# A nanobody against an ArsR-type helix-turn-helix domain

The starting design is a 120-residue nanobody that sets all three CDR loops against a largely helical surface. Its target is an HTH ArsR-type domain-containing protein from candidate phyla bacteria.

Target sequence: MNNLQLHEQYLKVLASKKRLHILLYLRRNKLATVNELADAIDLKKQATSKHLRILRLAKIVKPNKKGLFVKYRLALPQEKMVRQVLSVIQ

Starting nanobody: QVKLQQSGGGLVQPGGSLRLSCAASESVSEDSIMGWYRQAPGNQRELVATITYFGFTEYADSVKGRFTISRDNAKNTVYLQMNNLEPGDTAVYYCNLKAITSSDIVYDYWGQGTQVTVSS

A model of the two together, with the target as the first chain:
């Protein structure tokens, strides 16, 4: 996969209002469960979990199991394209 | 209602290759994930590989380096190239489509299954 193709993939993942809301919430709050994110972005749990799966597959967020709950955070290190987009929103 | 039509599969010797295909009956959302799962007799269905609409992939550890998932969004089709097949890969392989509509409704569709048998 060439560099331009990878840039396109990241930009397309970020071209979602709901996914951007998830990322902004995680930037502010560091960690969140699916339920906390669902409440914050006004979506049902199933749809929120699906957006999180898209973000996880792109390695933009990471799940951590904390006892009975899975909490998500922004991945570190973060892809440069994603860092730059997050630096200019909010 | 979306239908997933699978093709490919069959009997192959160890070390051989097969390619599975799965076509959706209509256009799929950009917020969709397609994938392949497999189930051997007496076992639970397990993830083999998934791919987002935008091309990000995940593989089960047991197939990394041997299997490649790919997706042709214009044809609403997902493929699984299976190389260096082992007897442990014997299973019924199921195509899966998970999608979110513009109304934030989640769909989860499954193909009919395709038998893959690897035996010497």
């Amino acid at each position: 996969m060439n560099n331009l193709q990878l840039h396109e993939q990241y930009l397309k993942v970020l071209a979602s209002k709901k996914r951007l809301h998830i990322l902004l919430y995680l930037r502010r709050n560091k960690l969140a469960t699916v339920n906390e994110l669902a409440d914050a972005i006004d979506l049902k749990k199933q749809a929120t979990s699906k957006h999180l799966r898209i973000l996880r597959l792109a390695k933009i967020v990471k799940p951590n199991k904390k006892g009975l709950f899975v909490k998500y955070r922004l991945a570190l290190p973060q892809e440069k394209m994603v860092r730059q987009v997050l630096s200019v929103i909010q | 209602q979306v239908k997933l039509q699978q093709s490919g599969g069959g009997l192959v010797q160890p070390g051989g290759s097969l390619r599975l295909s799965c076509a959706a009956s209509e256009s799929v959302s950009e917020d969709s994930i397609m994938g392949w799962y497999r189930q051997a007799p007496g076992n639970q269905r397990e993830l083999v590989a998934t791919i987002t609409y935008f091309g990000f992939t995940e593989y089960a550890d047991s197939v990394k380096g041997r299997f490649t998932i790919s997706r042709d969004n214009a044809k609403n089709t997902v493929y699984l190239q299976m190389n260096n097949l082992e007897p442990g890969d014997t299973a019924v392989y199921y195509c899966n489509l998970k999608a979110i509509t513009s109304s934030d409704i989640v769909y989860d569709y499954w193909g009919q299954g395709t038998q893959v048998t690897v035996s010497s």

Numbering runs sequentially along each chain, with no antibody scheme. All structures and binding effects here are computed, and would take experiments to confirm.

In CDR1, D31 forms a salt bridge with target R19, and I33 rests against target R53, I54 and L57. CDR2 places F54 against target K12 and V13, F56 among target Q9, Y10, V13, L57 and A58, and E58 in a salt bridge with target R56. CDR3 lies along the target from L43 to R53, and framework residue Y37 hydrogen-bonds to that same arginine.

Each variant is made from the best design so far, its parent, and compared with it.

## The CDR2 side of the interface

With T50I, the modelled interface is about as stable as before. The threonine only grazes target R53 and L57, while isoleucine settles against L57, and binder D31 picks up contact with target I54. The extra hydrophobic contact brings no clear benefit, so the parent stays.

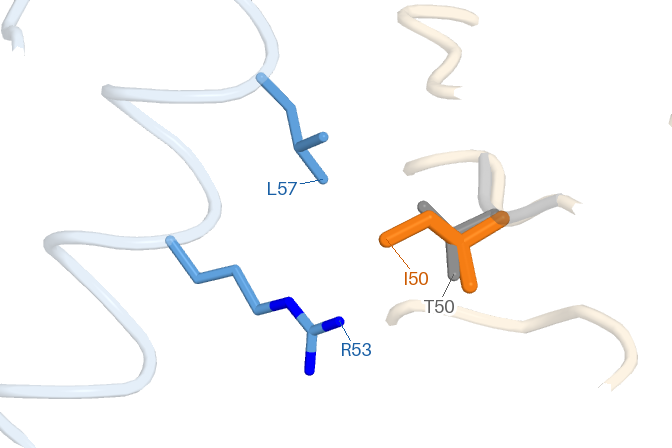
T50I beside target R53 and L57, with the old side chain in gray, the new one in orange and target residues in blue. Throughout, dashed lines are the polar contacts of just the one model drawn; some don't hold up in repeat predictions, and the text doesn't count them.

Introducing T57V is predicted to leave binding essentially intact. The threonine just brushes target L57, and the similarly shaped valine has no steady contact. This position seems to contribute little, and the substitution is not kept.

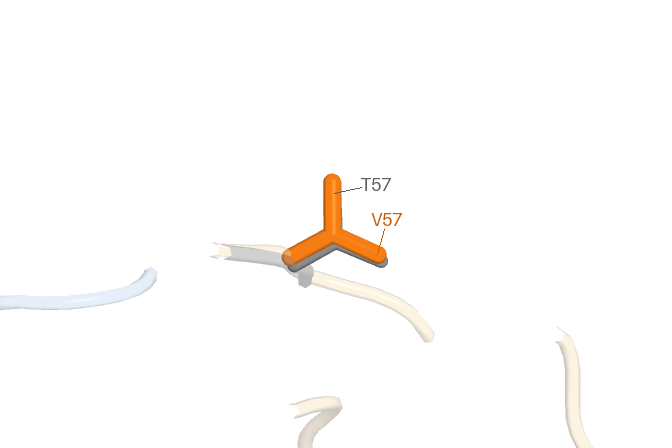
T57V, with no target residue close enough to be drawn.

For F54P, the model gives improved binding. Phenylalanine lies against target K12 and V13 and makes a backbone hydrogen bond to Q9. Proline keeps that bond and the K12 contact, trading V13 for contact with Q9. Its ring restricts the backbone, which may hold the loop in a shape that suits the target. This variant becomes the parent.

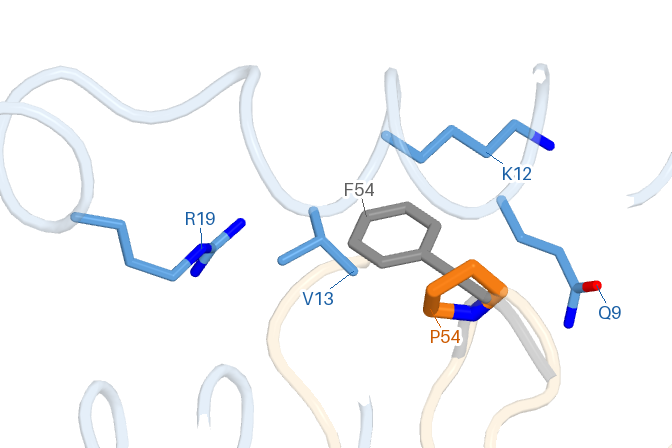
F54P with target Q9, K12, V13 and R19.

## CDR3 along the helix bearing target K50

Next comes V106E, and predicted affinity improves. Valine touches target Q46, A47 and K50. Glutamate keeps those contacts and adds a salt bridge to K50, a plausible source of the gain on this positively charged surface. E106 is carried forward.

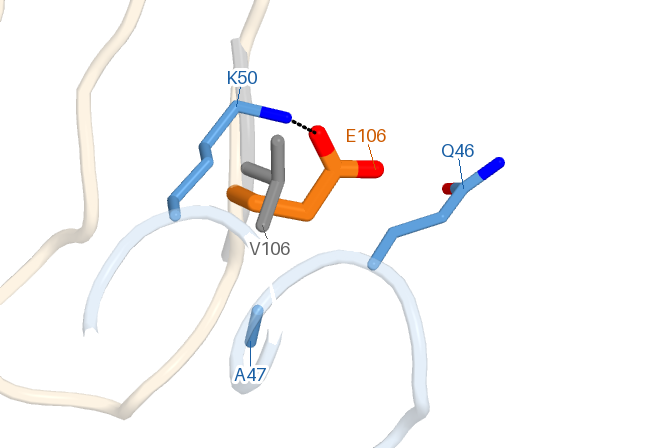
V106E with target Q46, A47 and K50.

After T50S, T57I and I100F together, the modelled interface is far less stable. Binder S50 gains a hydrogen bond to target R53, I57 makes no steady contact, and F100 adds target A47 to the K50 and H51 that isoleucine touches. These contacts don't explain the drop. The rigid phenyl ring may fit poorly, but no substitution is tested alone, and all are discarded.

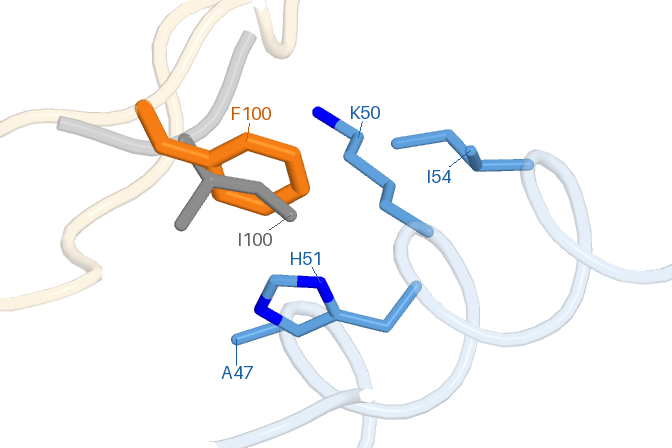
I100F with target A47, K50, H51 and I54.

Introducing K98D, D104N and D108E is expected to strengthen binding. Lysine 98 holds a positive charge near target R53, whereas aspartate forms salt bridges with both K50 and R53. Binder N104 stays against target L43 and adds a hydrogen bond to H51, while position 108 has no steady contact before or after. Elsewhere, binder I33 gains contact with target L57 and E106 loses A47.

Turning repulsion into attraction is the most obvious explanation, though this variant cannot separate the substitutions. All three enter the parent.

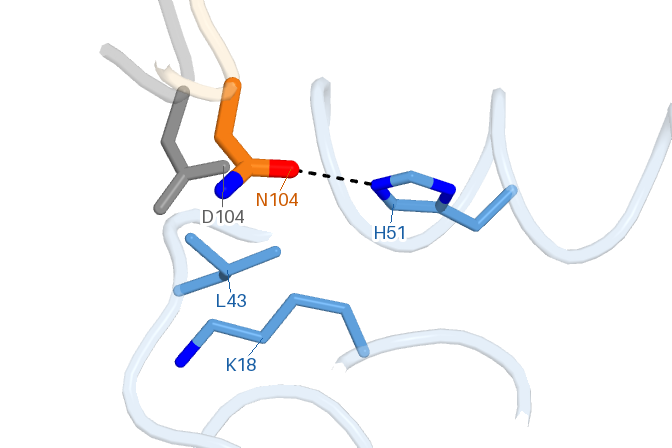
D104N with target K18, L43 and H51.

## CDR2 between target Q9 and L57

For E58I, the model shows severely impaired binding. Isoleucine still touches target L57 but cannot replace glutamate's salt bridge to R56, and binder F56 loses its own contact with L57. The charge pair probably helps anchor this edge of the interface, so E58 stays.

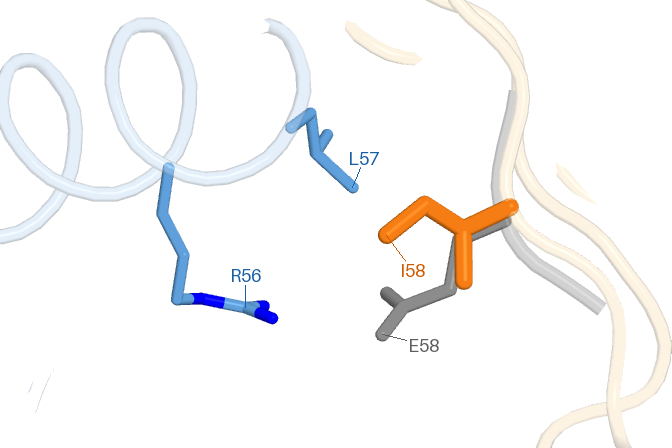
E58I with target R56 and L57.

With G55N, predicted affinity worsens. Both residues only skim target Q9, so the contacts offer no explanation. Glycine can adopt backbone angles that are harder for other residues, and this turn may rely on that freedom. The parent keeps its glycine.

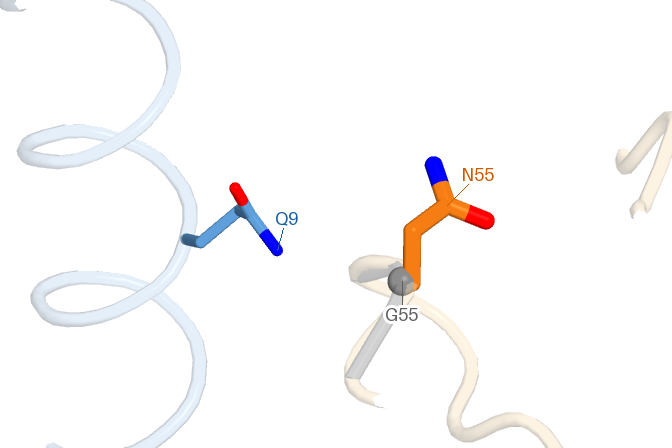
G55N beside target Q9.

The interface after F56Y, D98E and N104D is predicted to be much less stable. Phenylalanine 56 fills a largely hydrophobic patch formed by target L6, Q9, Y10, V13, L57 and A58, but tyrosine loses L6, Y10 and V13. Binder E98 keeps its salt bridges while losing close packing with target K50, and D104 keeps its contacts and adds target K18. Binder Y37 also loses its hydrogen bond to target R53.

A hydroxyl that the patch cannot accommodate is a reasonable suspect, although the longer acid at 98 could contribute. None of these substitutions is kept.

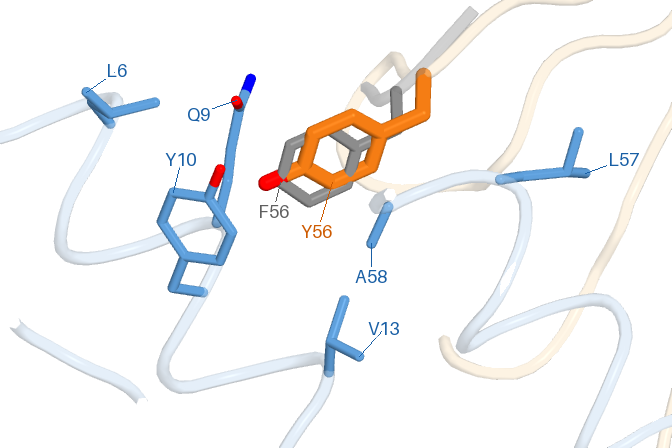
F56Y with target L6, Q9, Y10, V13, L57 and A58.

Introducing P54Q and F56K is predicted to weaken binding sharply. The model can no longer place the nanobody with confidence, so there are no new contacts to interpret. The pair removes the proline beside target Q9 and K12 and swaps the patch-filling ring for a charge. Either could be disruptive, and the parent stands.

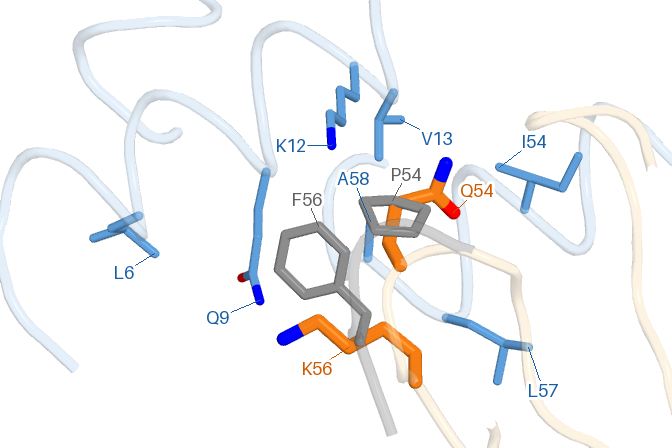
F56K and P54Q with target L6, Q9, K12, V13, I54, L57 and A58.

## CDR3 beside target K50 and H51

The model's result for I100H is impaired binding. In this parent, isoleucine touches target A47 and H51, while histidine reaches only A47. The surroundings shift too: binder D31 and I33 gain contacts with target K50, and T52 with I54. Meanwhile, binder I33 loses target L57, Y37 its hydrogen bond to R53, and D98 its salt bridge to K50. The polar ring seems to fit less well than an aliphatic chain and is not kept.

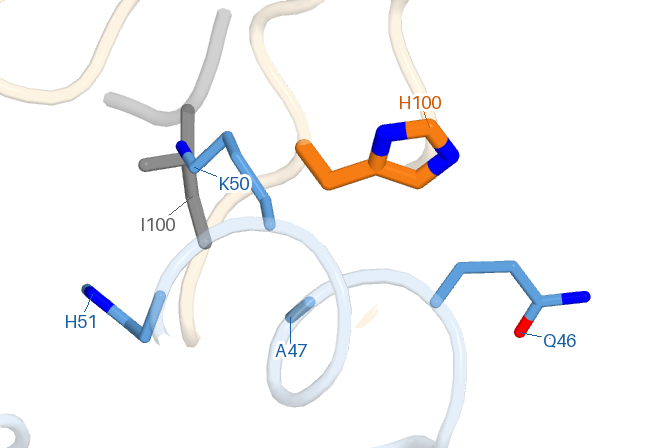
I100H with target Q46, A47, K50 and H51.

With D98K, predicted affinity falls. The restored lysine still touches target K50, but the salt bridges to K50 and R53 give way to a positive charge near R53. Binder E106 regains target A47, evidently without compensating. This reversal isolates position 98 and supports its role in the earlier three-substitution gain. D98 stays.

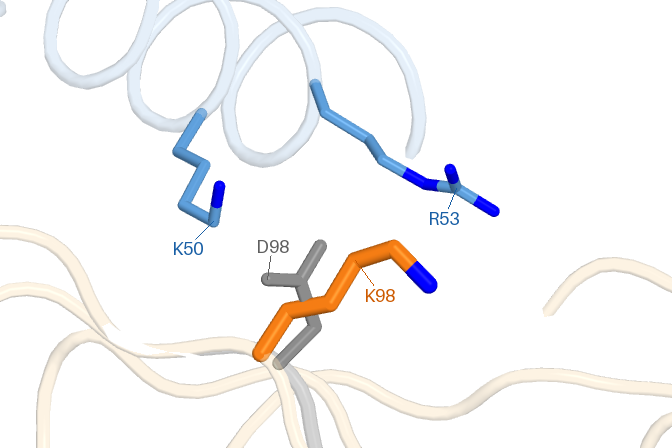
D98K with target K50 and R53.

After V28I, T52S and N104D, the modelled interface is about as stable as the parent's. Binder position 28 has no steady contact either way, and serine 52 only grazes target L57, where threonine rests against it. Aspartate 104 preserves the contact with target L43 and the hydrogen bond to H51. That suggests either amide or acid can serve there, and makes N104D an unlikely cause of the drop seen alongside F56Y and D98E. The parent is unchanged.

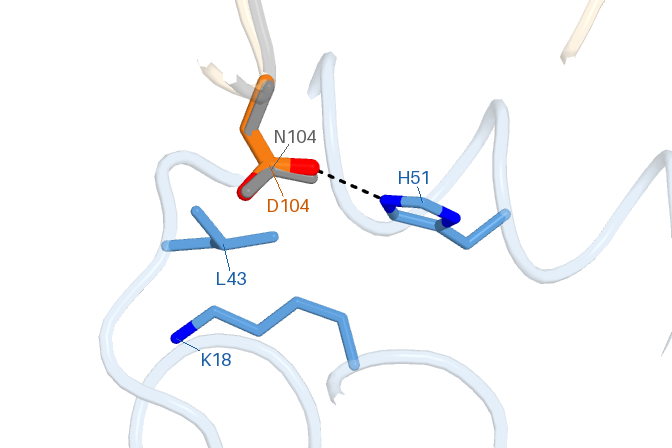
N104D with target K18, L43 and H51.

Introducing T52S and I100L is expected to raise affinity. Serine again loosens the contact with target L57, while leucine keeps target A47 and H51 and adds K50. Leucine branches farther from the backbone than isoleucine, which may help it meet the lysine's hydrocarbon stem. Since T52S also appears in a neutral variant, I100L is the likelier contributor, but it is never tested alone. Both are carried forward.

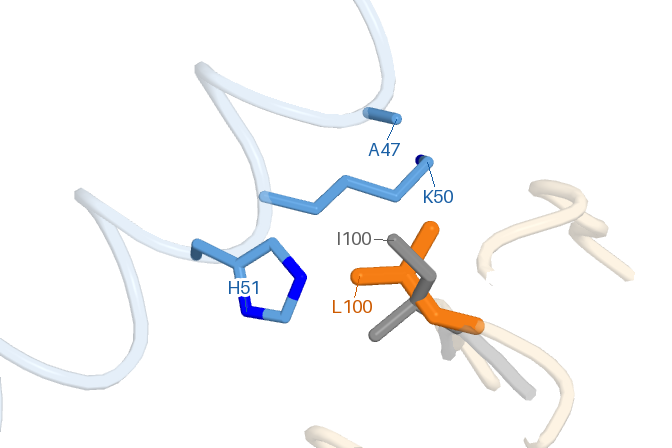
I100L with target A47, K50 and H51.

## CDR1 and the neighbouring loops

For I33W, the model gives weaker binding. Tryptophan keeps isoleucine's contacts with target R53, I54 and L57 and extends to K50. However, binder Y37 loses its hydrogen bond to target R53, and D98 its close packing with K50. The large ring probably crowds its neighbours, so I33 stays.

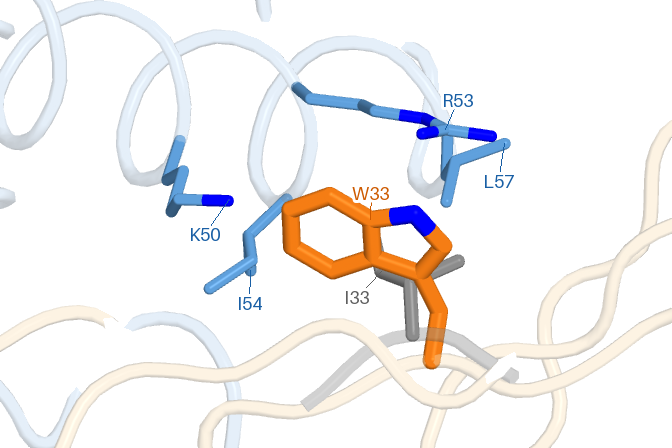
I33W with target K50, R53, I54 and L57.

With I51V and G55I, predicted affinity drops steeply. Binder position 51 loses a marginal contact with target L57. Isoleucine 55 reaches target M1, L6 and Q9, where glycine only skims Q9, and binder Y53 gains target K12. But binder P54 loses both its backbone hydrogen bond to target Q9 and its contact with K12. As with G55N, replacing glycine may distort the turn, though I51V could share responsibility. Neither is kept.

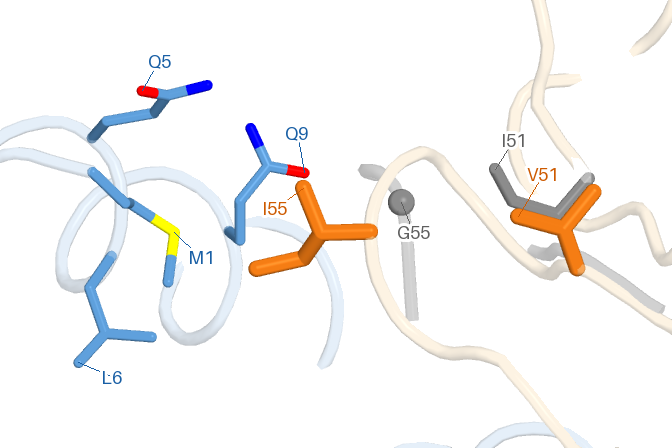
G55I and I51V with target M1, Q5, L6 and Q9.

The interface after I33V is modelled as roughly as stable as before. The shorter valine gives up target I54 but holds R53 and L57. This position seems to tolerate slight trimming better than added bulk. With no clear gain, the parent stays.

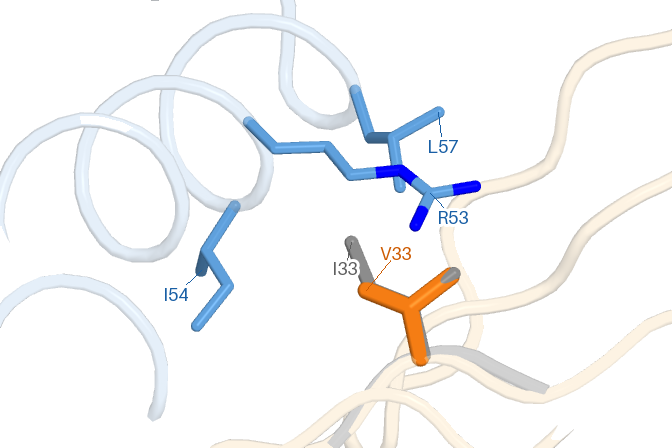
I33V with target R53, I54 and L57.

Introducing E106V is predicted to leave binding about the same. In this parent, glutamate touches target Q46 and K50 without a steady salt bridge. Valine touches Q46 and A47, and binder D31 gains target I54. Glutamate's earlier advantage may have faded once D98 supplied another partner for target K50. The parent retains E106.

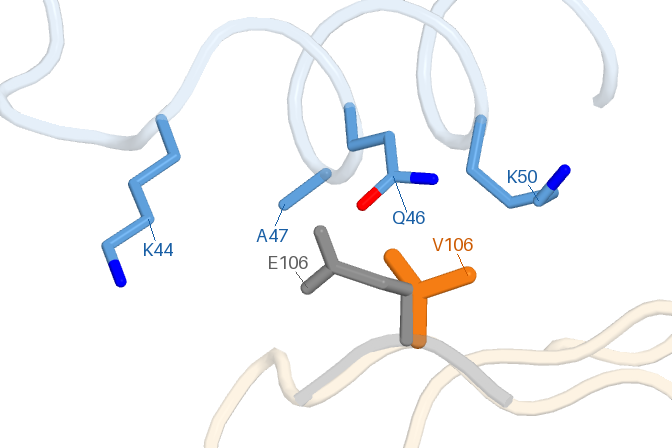
E106V with target K44, Q46, A47 and K50.

## The whole complex

The best design overall is the one produced by adding T52S and I100L. It carries T52S, F54P, K98D, I100L, D104N, V106E and D108E. Its interface is modelled with confidence, and its predicted binding is far better than the starting nanobody's.

Final nanobody: QVKLQQSGGGLVQPGGSLRLSCAASESVSEDSIMGWYRQAPGNQRELVATISYPGFTEYADSVKGRFTISRDNAKNTVYLQMNNLEPGDTAVYYCNLDALTSSNIEYEYWGQGTQVTVSS

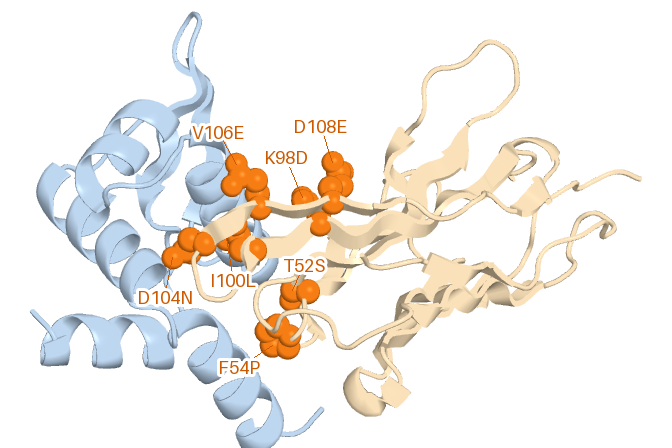
The final complex, with the target in pale blue, the nanobody in pale orange and side chains that differ from the start as orange spheres.

## What this target wants

The predictions favor acidic side chains facing the target's basic ones: binder D98 against target K50 and R53, and E58 against R56. Binder D31 also pairs with target R19, and Y37 hydrogen-bonds to R53, though neither is varied. Glutamate at 106 helps while 98 is lysine, but appears optional in the later design.

In CDR2, they favor proline at 54, glycine at 55 and phenylalanine at 56, preserving the backbone bond to target Q9 and filling the patch around Y10, V13 and L57. Modest aliphatic side chains suit the other packing sites: isoleucine or valine at binder 33, and probably leucine at 100. Position 104 appears to accept asparagine or aspartate beside target H51.

The predictions argue against a positive charge at binder 98, losing the acid at 58, replacing glycine 55, and tryptophan at 33 or histidine at 100. Polar groups at 56 and phenylalanine at 100 also look risky, though they appear only in combinations. Extra contacts alone are a poor guide, since several variants gain them and still lose predicted affinity.